# Nanobody variants against a bacterial nitrogen fixation protein

The target is a bacterial nitrogen fixation protein: MKVAFATKSLDKIDDHFGHAKTMAIYEVDETGYKFIEYRHFEDIPDEEYDKIAYKVEGIKDCTIVYVIAIGATAAARIVKARIHPVKVNEPTPIEEMLEKLVDTLNTNPPPWLRKALTDSKEKI

The starting nanobody, numbered sequentially rather than by an antibody scheme: QLQLVESGGGLVQAGGSLRLSCTASGSAYYMGWFRQGPGKEREFVAYIRVGDGDTYYADSVKGRFTISRDNAKNTLYLQMNSLKSEDTAVYYCAATAPYIDFELVWGKGTRVTVSS

Modelled complex:
């Protein structure tokens, strides 16, 4: 499954979903993780485009998005797109969070996370 | 912070119906039902995604059980029809809150006994 990280530093979860210009994308499963790419997002005026829809479209292939902050409206839109927002309380190394996710997938993931992982393997 | 309180358990005859309720004290992202039969491990029953109402069922209950939610009351329901003795268990409400990791928050459970 693909996982997105809102990042300014490129190595930590340290950016707000709404403001983030960069998302780090990783492929993750029970065996580990692999860096895929950085995705870049431009600032778009509210009148010209739905900013939330723009960012959601740019990560619609992801199962999870890690952020340091996110608004309730954006979170609701992301959940409707079948993406789980995870908020960290402080800047957190991306690799630390990936190790925790791999451990979760190997122990007792929630049914919806297990299904998302299974579904992502079938699409490939 | 997120708390879950189940109700509606009881004794019912095989082939009968029962409706469980779970009231949440906070926002949830996914809500669902699990059950634990005598001498068995806790098993998944059904979940609903709060945002769009999408549902998923364990094969053992598909077609007999219906999960639903009342957004205004922040209450999850499980309608159980065509009950079998194998459905005898303690039923637990579980949820994943928005913005939190993947750990489940659990209710205390409500007992369902299906008699033949």
């Amino acid at each position: 499954m693909k996982v997105a990280f809102a990042t300014k530093s490129l190595d930590k979860i340290d950016d707000h979903f709404g403001h983030a210009k960069t998302m780090a994308i990783y492929e993750v499963d029970e065996t580990g993780y692999k860096f895929i790419e950085y995705r870049h997002f431009e600032d778009i005026p509210d009148e010209e485009y739905d900013k939330i829809a723009y960012k959601v479209e740019g990560i619609k292939d992801c199962t999870i998005v890690y952020v340091i902050a996110i608004g309730a409206t954006a979170a609701a839109r992301i959940v409707k797109a079948r993406i789980h927002p995870v908020k960290v309380n402080e800047p957190t190394p991306i690799e630390e969070m990936l190790e925790k996710l791999v451990d979760t997938l190997n122990t007792n993931p929630p049914p919806w996370l297990r299904k998302a992982l299974t579904d992502s393997k079938e699409k490939i | 912070q997120l708390q879950l309180v189940e109700s509606g358990g009881g004794l019912v005859q095989a082939g009968g119906s029962l409706r469980l309720s779970c009231t949440a004290s906070g926002s949830a992202y996914y809500m669902g039902w699990f059950r634990q039969g005598p001498g068995k491990e806790r098993e998944f029953v059904a979940y609903i995604r709060v945002g769009d109402g999408d549902t998923y069922y364990a094969d053992s209950v598909k077609g007999r059980f219906t999960i639903s939610r009342d957004n205004a009351k922040n209450t999850l329901y499980l309608q159980m029809n065509s009950l079998k003795s194998e459905d005898t268990a303690v039923y637990y409400c579980a949820a994943t809150a928005p913005y939190i990791d993947f750990e489940l928050v659990w209710g205390k459970g409500t007992r369902v006994t299906v008699s033949s």

All structures and binding effects described here are computed predictions, not measurements.

## Y29Q

With Y29Q, predicted binding is stronger. The binder's tyrosine lies against target V79, H84 and P85, whereas glutamine concentrates on H84, touching it and forming a hydrogen bond. Binder Y99 also gains contact with target P85, and binder L104 with target P110, so the slimmer side chain may let the nanobody settle more closely. This variant becomes the template for further mutations.

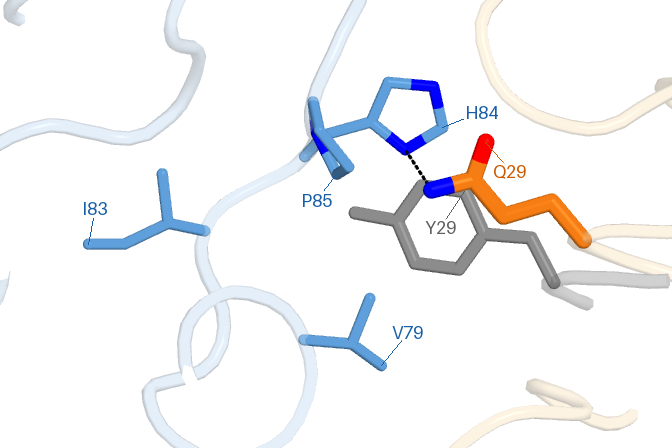
Y29Q beside target V79, I83, H84 and P85, with the old side chain in gray, the new one in orange and target residues in blue. In every panel, a dashed line is a polar contact in that particular model; the text goes by what most predictions agree on, which may be fewer bonds.

## I100S

I100S is expected to help and is carried forward. In the template, isoleucine only grazes target H84 and V86. With serine, the position makes a backbone hydrogen bond to H84. A small side chain probably eases the main chain's approach to this target strand.

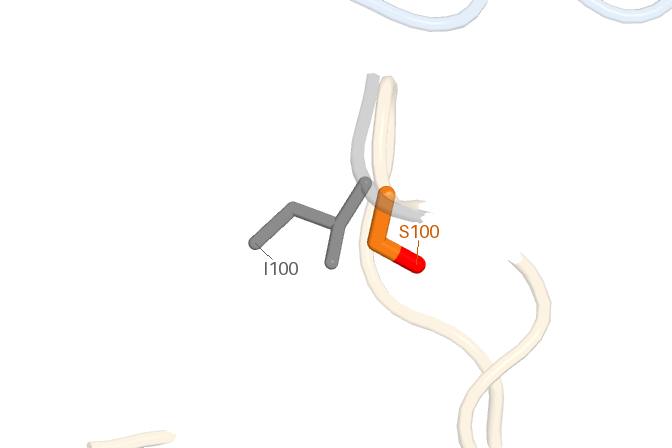
I100S, with no target residue near enough to be drawn.

## Y30R

Y30R makes predicted binding far weaker, and the template keeps its tyrosine. That ring rests against target W112, and a flexible, charged arginine may be a poor substitute beside the indole. The variant cannot be placed reliably on the target, so its contacts are unknown.

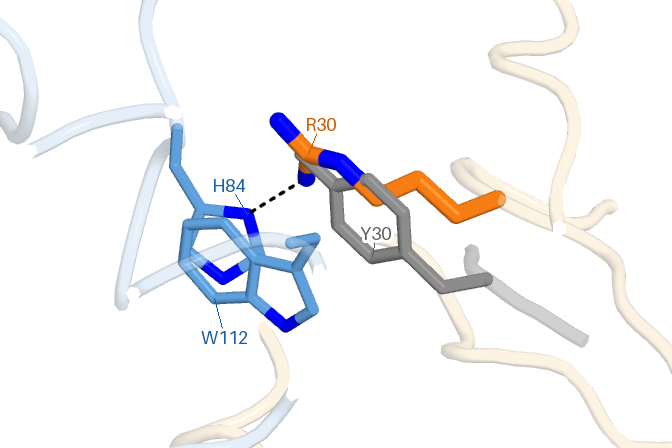
Y30R with target H84 and W112.

## Q29I

Q29I leaves predicted binding about the same and is not adopted. Isoleucine gives up glutamine's hydrogen bond and contact with target H84 and leans on target V79 instead, while binder Y99 gains a main-chain hydrogen bond to target P85. The gains and losses appear to cancel.

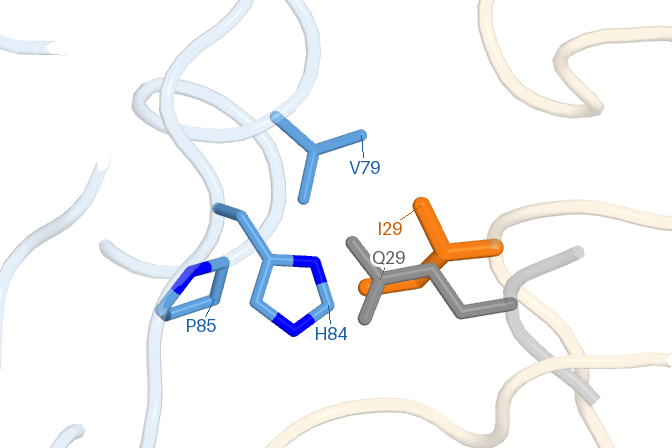
Q29I with target V79, H84 and P85.

## Q29R

Q29R is expected to hurt greatly, so glutamine stays. No dependable model of the complex emerges to show what replaces the hydrogen bond to target H84. Arginine's length or positive charge may be hard to accommodate here, but there are no contacts to confirm this.

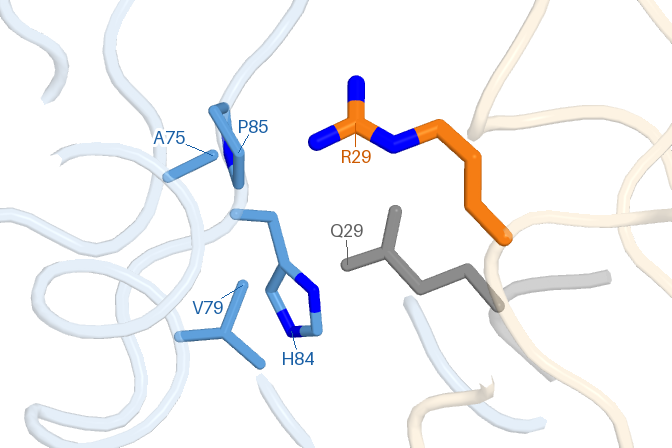
Q29R with target A75, V79, H84 and P85.

## A97P

Predicted binding is stronger with A97P, which joins the template. Neither alanine nor proline touches the target consistently, although binder D101 now meets target V86. Proline restricts backbone rotation, so it may act indirectly by holding the binding loop in a suitable shape.

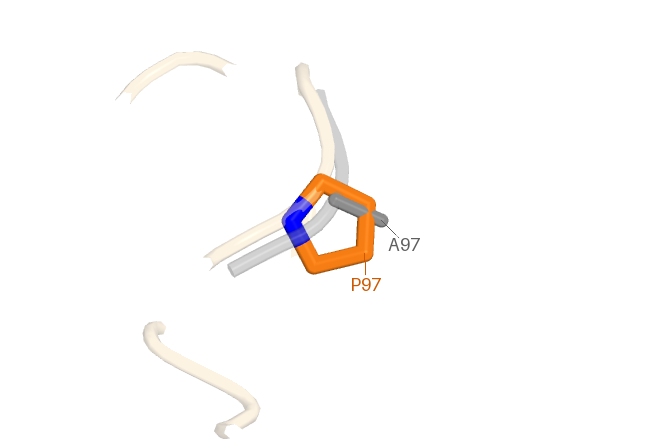
A97P, with no target residue close enough to show.

## Y99L

Y99L is expected to help, and the template takes the leucine. Like tyrosine, it sits against target I70, P85 and K87 and keeps the hydrogen bond between its backbone and that of K87. Contact with target A75 goes, as does the packing of binder Q29 against target H84. No new contact explains the gain; a compact aliphatic side chain may simply fit this patch with less strain.

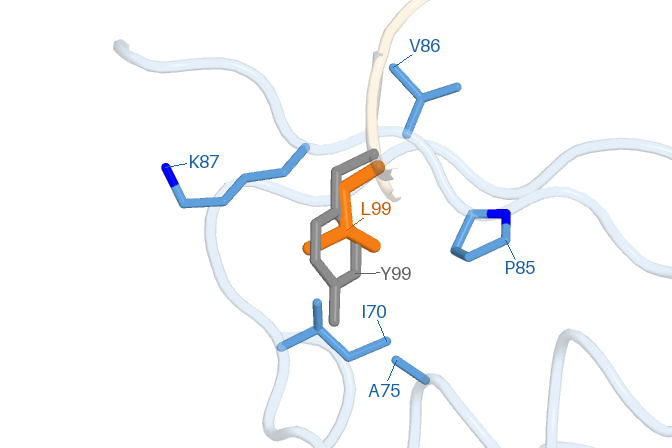
Y99L with target I70, A75, P85, V86 and K87.

## L104Y

With L104Y, predicted binding is much weaker, and the mutation is dropped. Leucine touches target P110 and W112, whereas tyrosine shifts to P110 and P111. Binder T96 loses both its hydrogen bond and its packing with W112, though binder F102 picks up target L101. The larger ring seems to disturb the arrangement around the tryptophan.

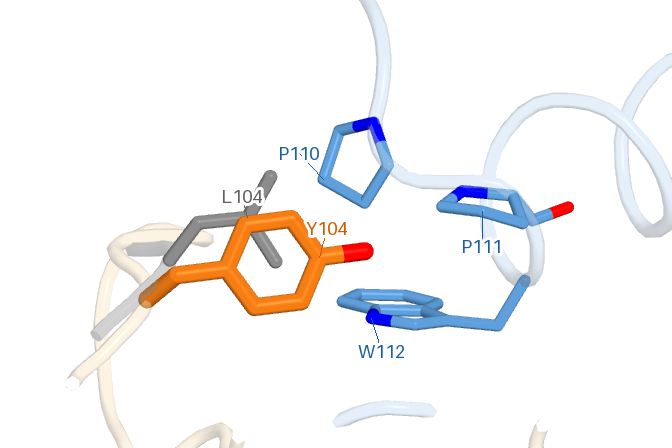
L104Y with target P110, P111 and W112.

## Y47I

Y47I is expected to hurt badly, leaving the template unchanged. Isoleucine still reaches target P111 and W112, as tyrosine does. However, binder T96 loses its hydrogen bond to W112, and binder L104 parts from target P110. The broad, flat ring may seat this target helix in a way that a smaller aliphatic group cannot.

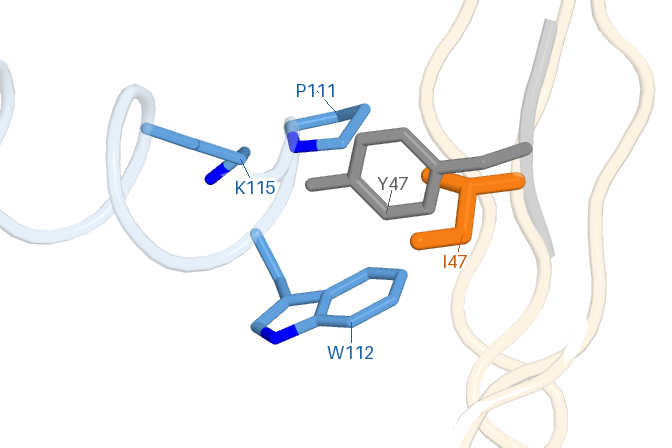
Y47I with target P111, W112 and K115.

## Q29D

Q29D makes no appreciable difference to predicted binding, and glutamine is retained. Aspartate only brushes target V79 and H84 and lacks glutamine's hydrogen bond to the histidine. That bond therefore seems dispensable, and the benefit of Y29Q may owe more to removing the ring.

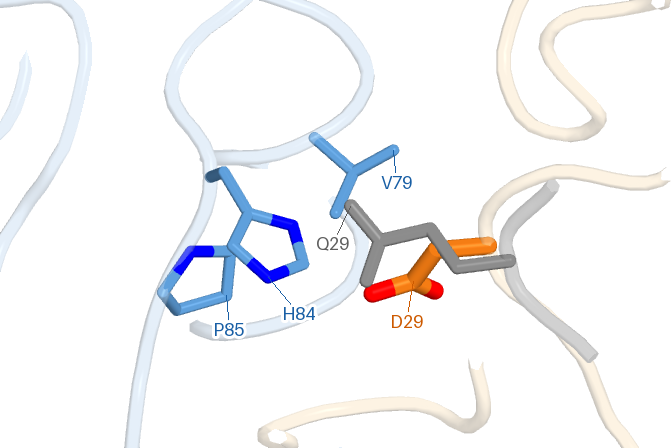
Q29D with target V79, H84 and P85.

## Q29H

Predicted binding is weaker with Q29H, which is set aside. Histidine preserves the hydrogen bond to target H84 and adds packing against it and V79, but binder F102 loses contact with target W112. A ring at position 29 may gain local contact at the expense of the fit elsewhere.

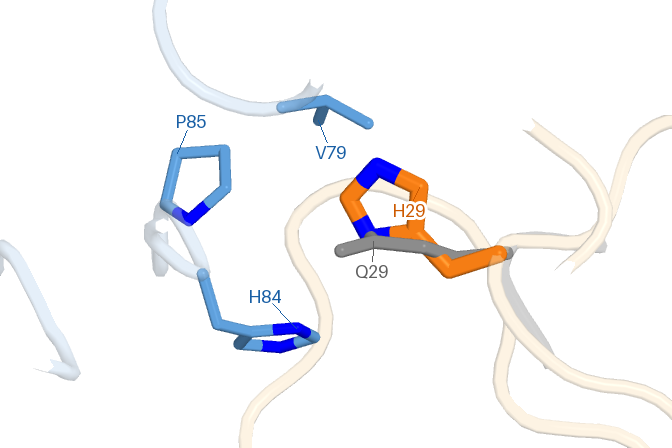
Q29H with target V79, H84 and P85.

## F102N

F102N is expected to hurt severely, so phenylalanine remains. Its ring lies among target I64, H84, W112 and L113, bridging strand and helix residues. Asparagine touches target T104 and P110 instead, and binder T96 and L104 both stop packing against W112. A small polar amide probably cannot fill this largely hydrophobic site.

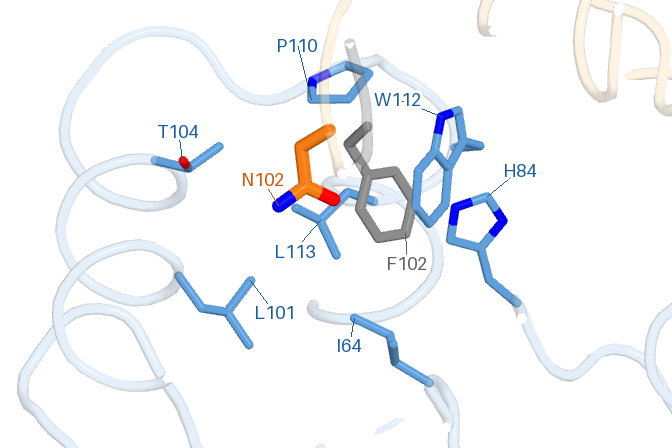
F102N with target I64, H84, L101, T104, P110, W112 and L113.

## S100F

S100F weakens predicted binding and is not kept. The backbone hydrogen bond to target H84 disappears, phenylalanine makes only glancing contact with target P85 and V86, and binder D101 loses its contact with V86. As with isoleucine, hydrophobic bulk seems to obstruct the backbone while finding little to rest against.

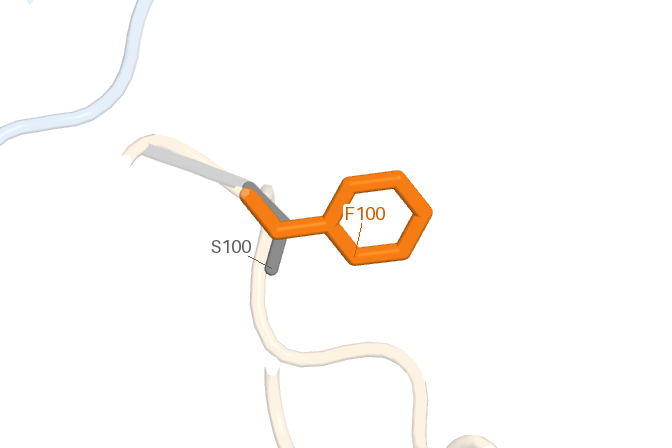
S100F, with no target residue within drawing range.

## L99V

With L99V, predicted binding is far weaker, and leucine stays. Valine touches target P85, V86 and K87, but loses I70 and the main-chain hydrogen bond to K87. New packing of binder Q29 against target V79 and H84, and a new hydrogen bond from binder S100 to H84, do not compensate. Valine is probably too short to reach I70, and its branching next to the backbone may hinder pairing with the target strand.

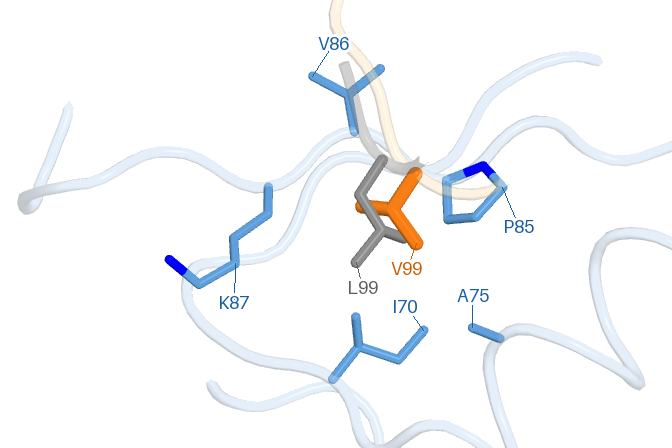
L99V with target I70, A75, P85, V86 and K87.

## T96N

T96N is expected to hurt, so the template retains threonine. Both residues touch target W112 and hydrogen-bond to it, and the differences lie elsewhere. Binder F102 trades W112 for target L101, binder D101 leaves target V86, and binder Q29 gains target V79. The longer asparagine may keep its bond only by shifting the rest of the loop.

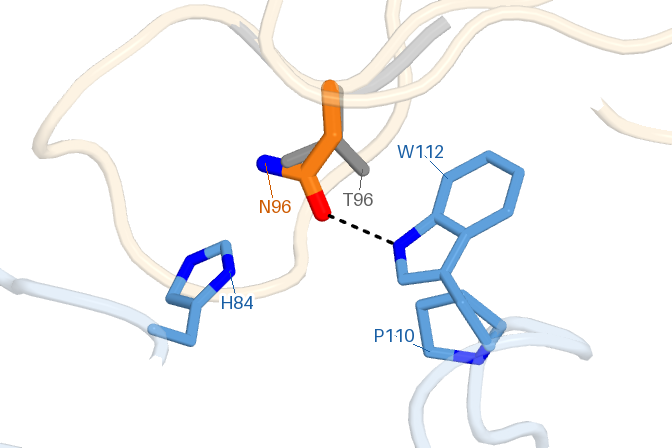
T96N with target H84, P110 and W112.

## Y30M

Y30M gives much weaker predicted binding and is discarded. In this template, tyrosine contacts both target H84 and W112, whereas methionine keeps only W112. Binder D101 also loses target V86, while binder D54 gains packing against target R82. Together with Y30R, this suggests that a flexible chain cannot stand in for the aromatic ring.

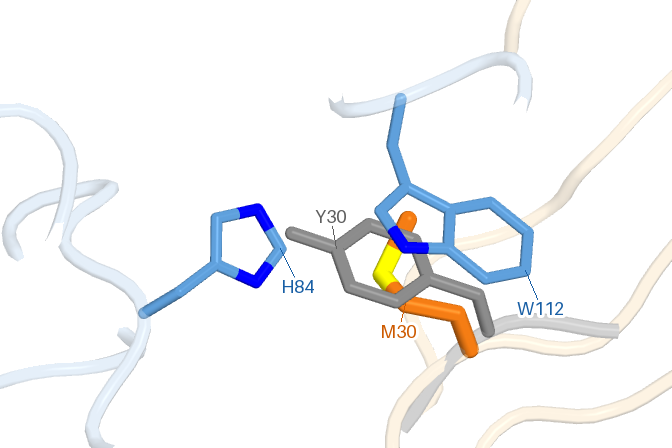
Y30M with target H84 and W112.

## Y47L

Y47L is expected to hurt greatly, and tyrosine is kept. Leucine preserves the contacts with target P111 and W112, but binder F102 moves from target I64 and H84 to target L101 and T104, and binder L104 loses W112. As with Y47I, touching the same partners seems insufficient without the ring's shape to support the surrounding interface.

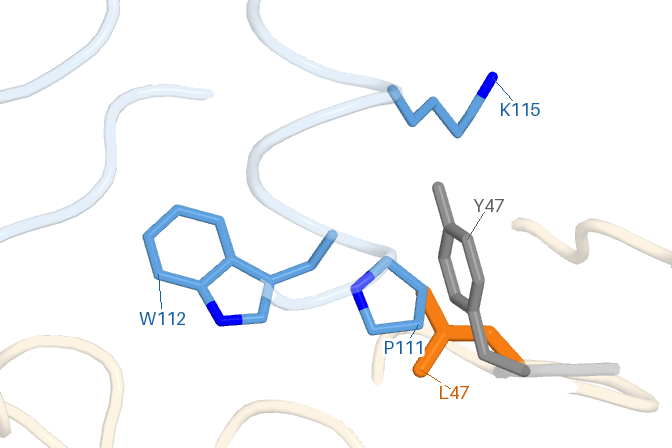
Y47L with target P111, W112 and K115.

## Y29Q, A97P, Y99L and S100 together

The best design of the series carries Y29Q, A97P, Y99L and I100S. Its predicted binding is far stronger than that of the starting nanobody, and its interface is modelled with confidence.

Its sequence: QLQLVESGGGLVQAGGSLRLSCTASGSAQYMGWFRQGPGKEREFVAYIRVGDGDTYYADSVKGRFTISRDNAKNTLYLQMNSLKSEDTAVYYCAATPPLSDFELVWGKGTRVTVSS

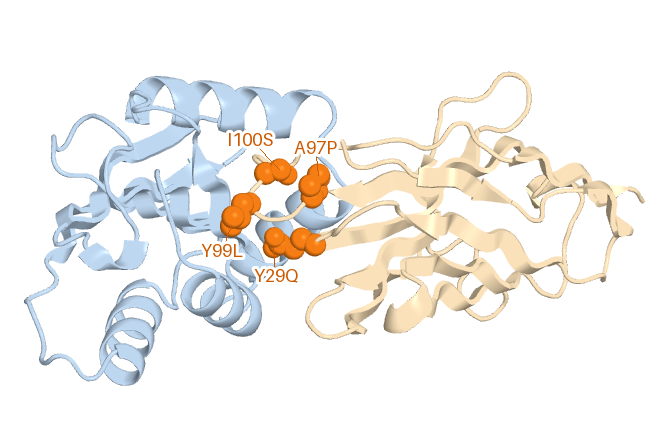
The whole final complex, with the target in pale blue, the binder in pale orange and side chains that differ from the start as orange spheres.

## What this target wants from a binder

The predictions favor aromatic and hydrophobic side chains around target P110, P111, W112 and L113. Binder Y30, Y47 and F102 appear to carry this region, and every tested replacement of their rings is expected to cost a great deal. Beside them, binder T96 and L104 suit W112 better than the larger asparagine and tyrosine, respectively.

Along the target strand from H84 to K87, the models favor backbone hydrogen bonds and side chains that leave room for them. Leucine at binder position 99 does better than tyrosine and much better than valine. Position 100 prefers a small serine to hydrophobic bulk, and proline at 97 probably supports the loop. Position 29 accepts glutamine, isoleucine or aspartate about equally, but rings and especially arginine are disfavored.

The final model also has salt bridges from binder D52 and D54 to target R82 and from binder D101 to target K100, though no variant tests their worth. Overall, the predictions argue against mutations that loosen the fit around target W112 or break the backbone bonds to the strand, even when they add contacts elsewhere.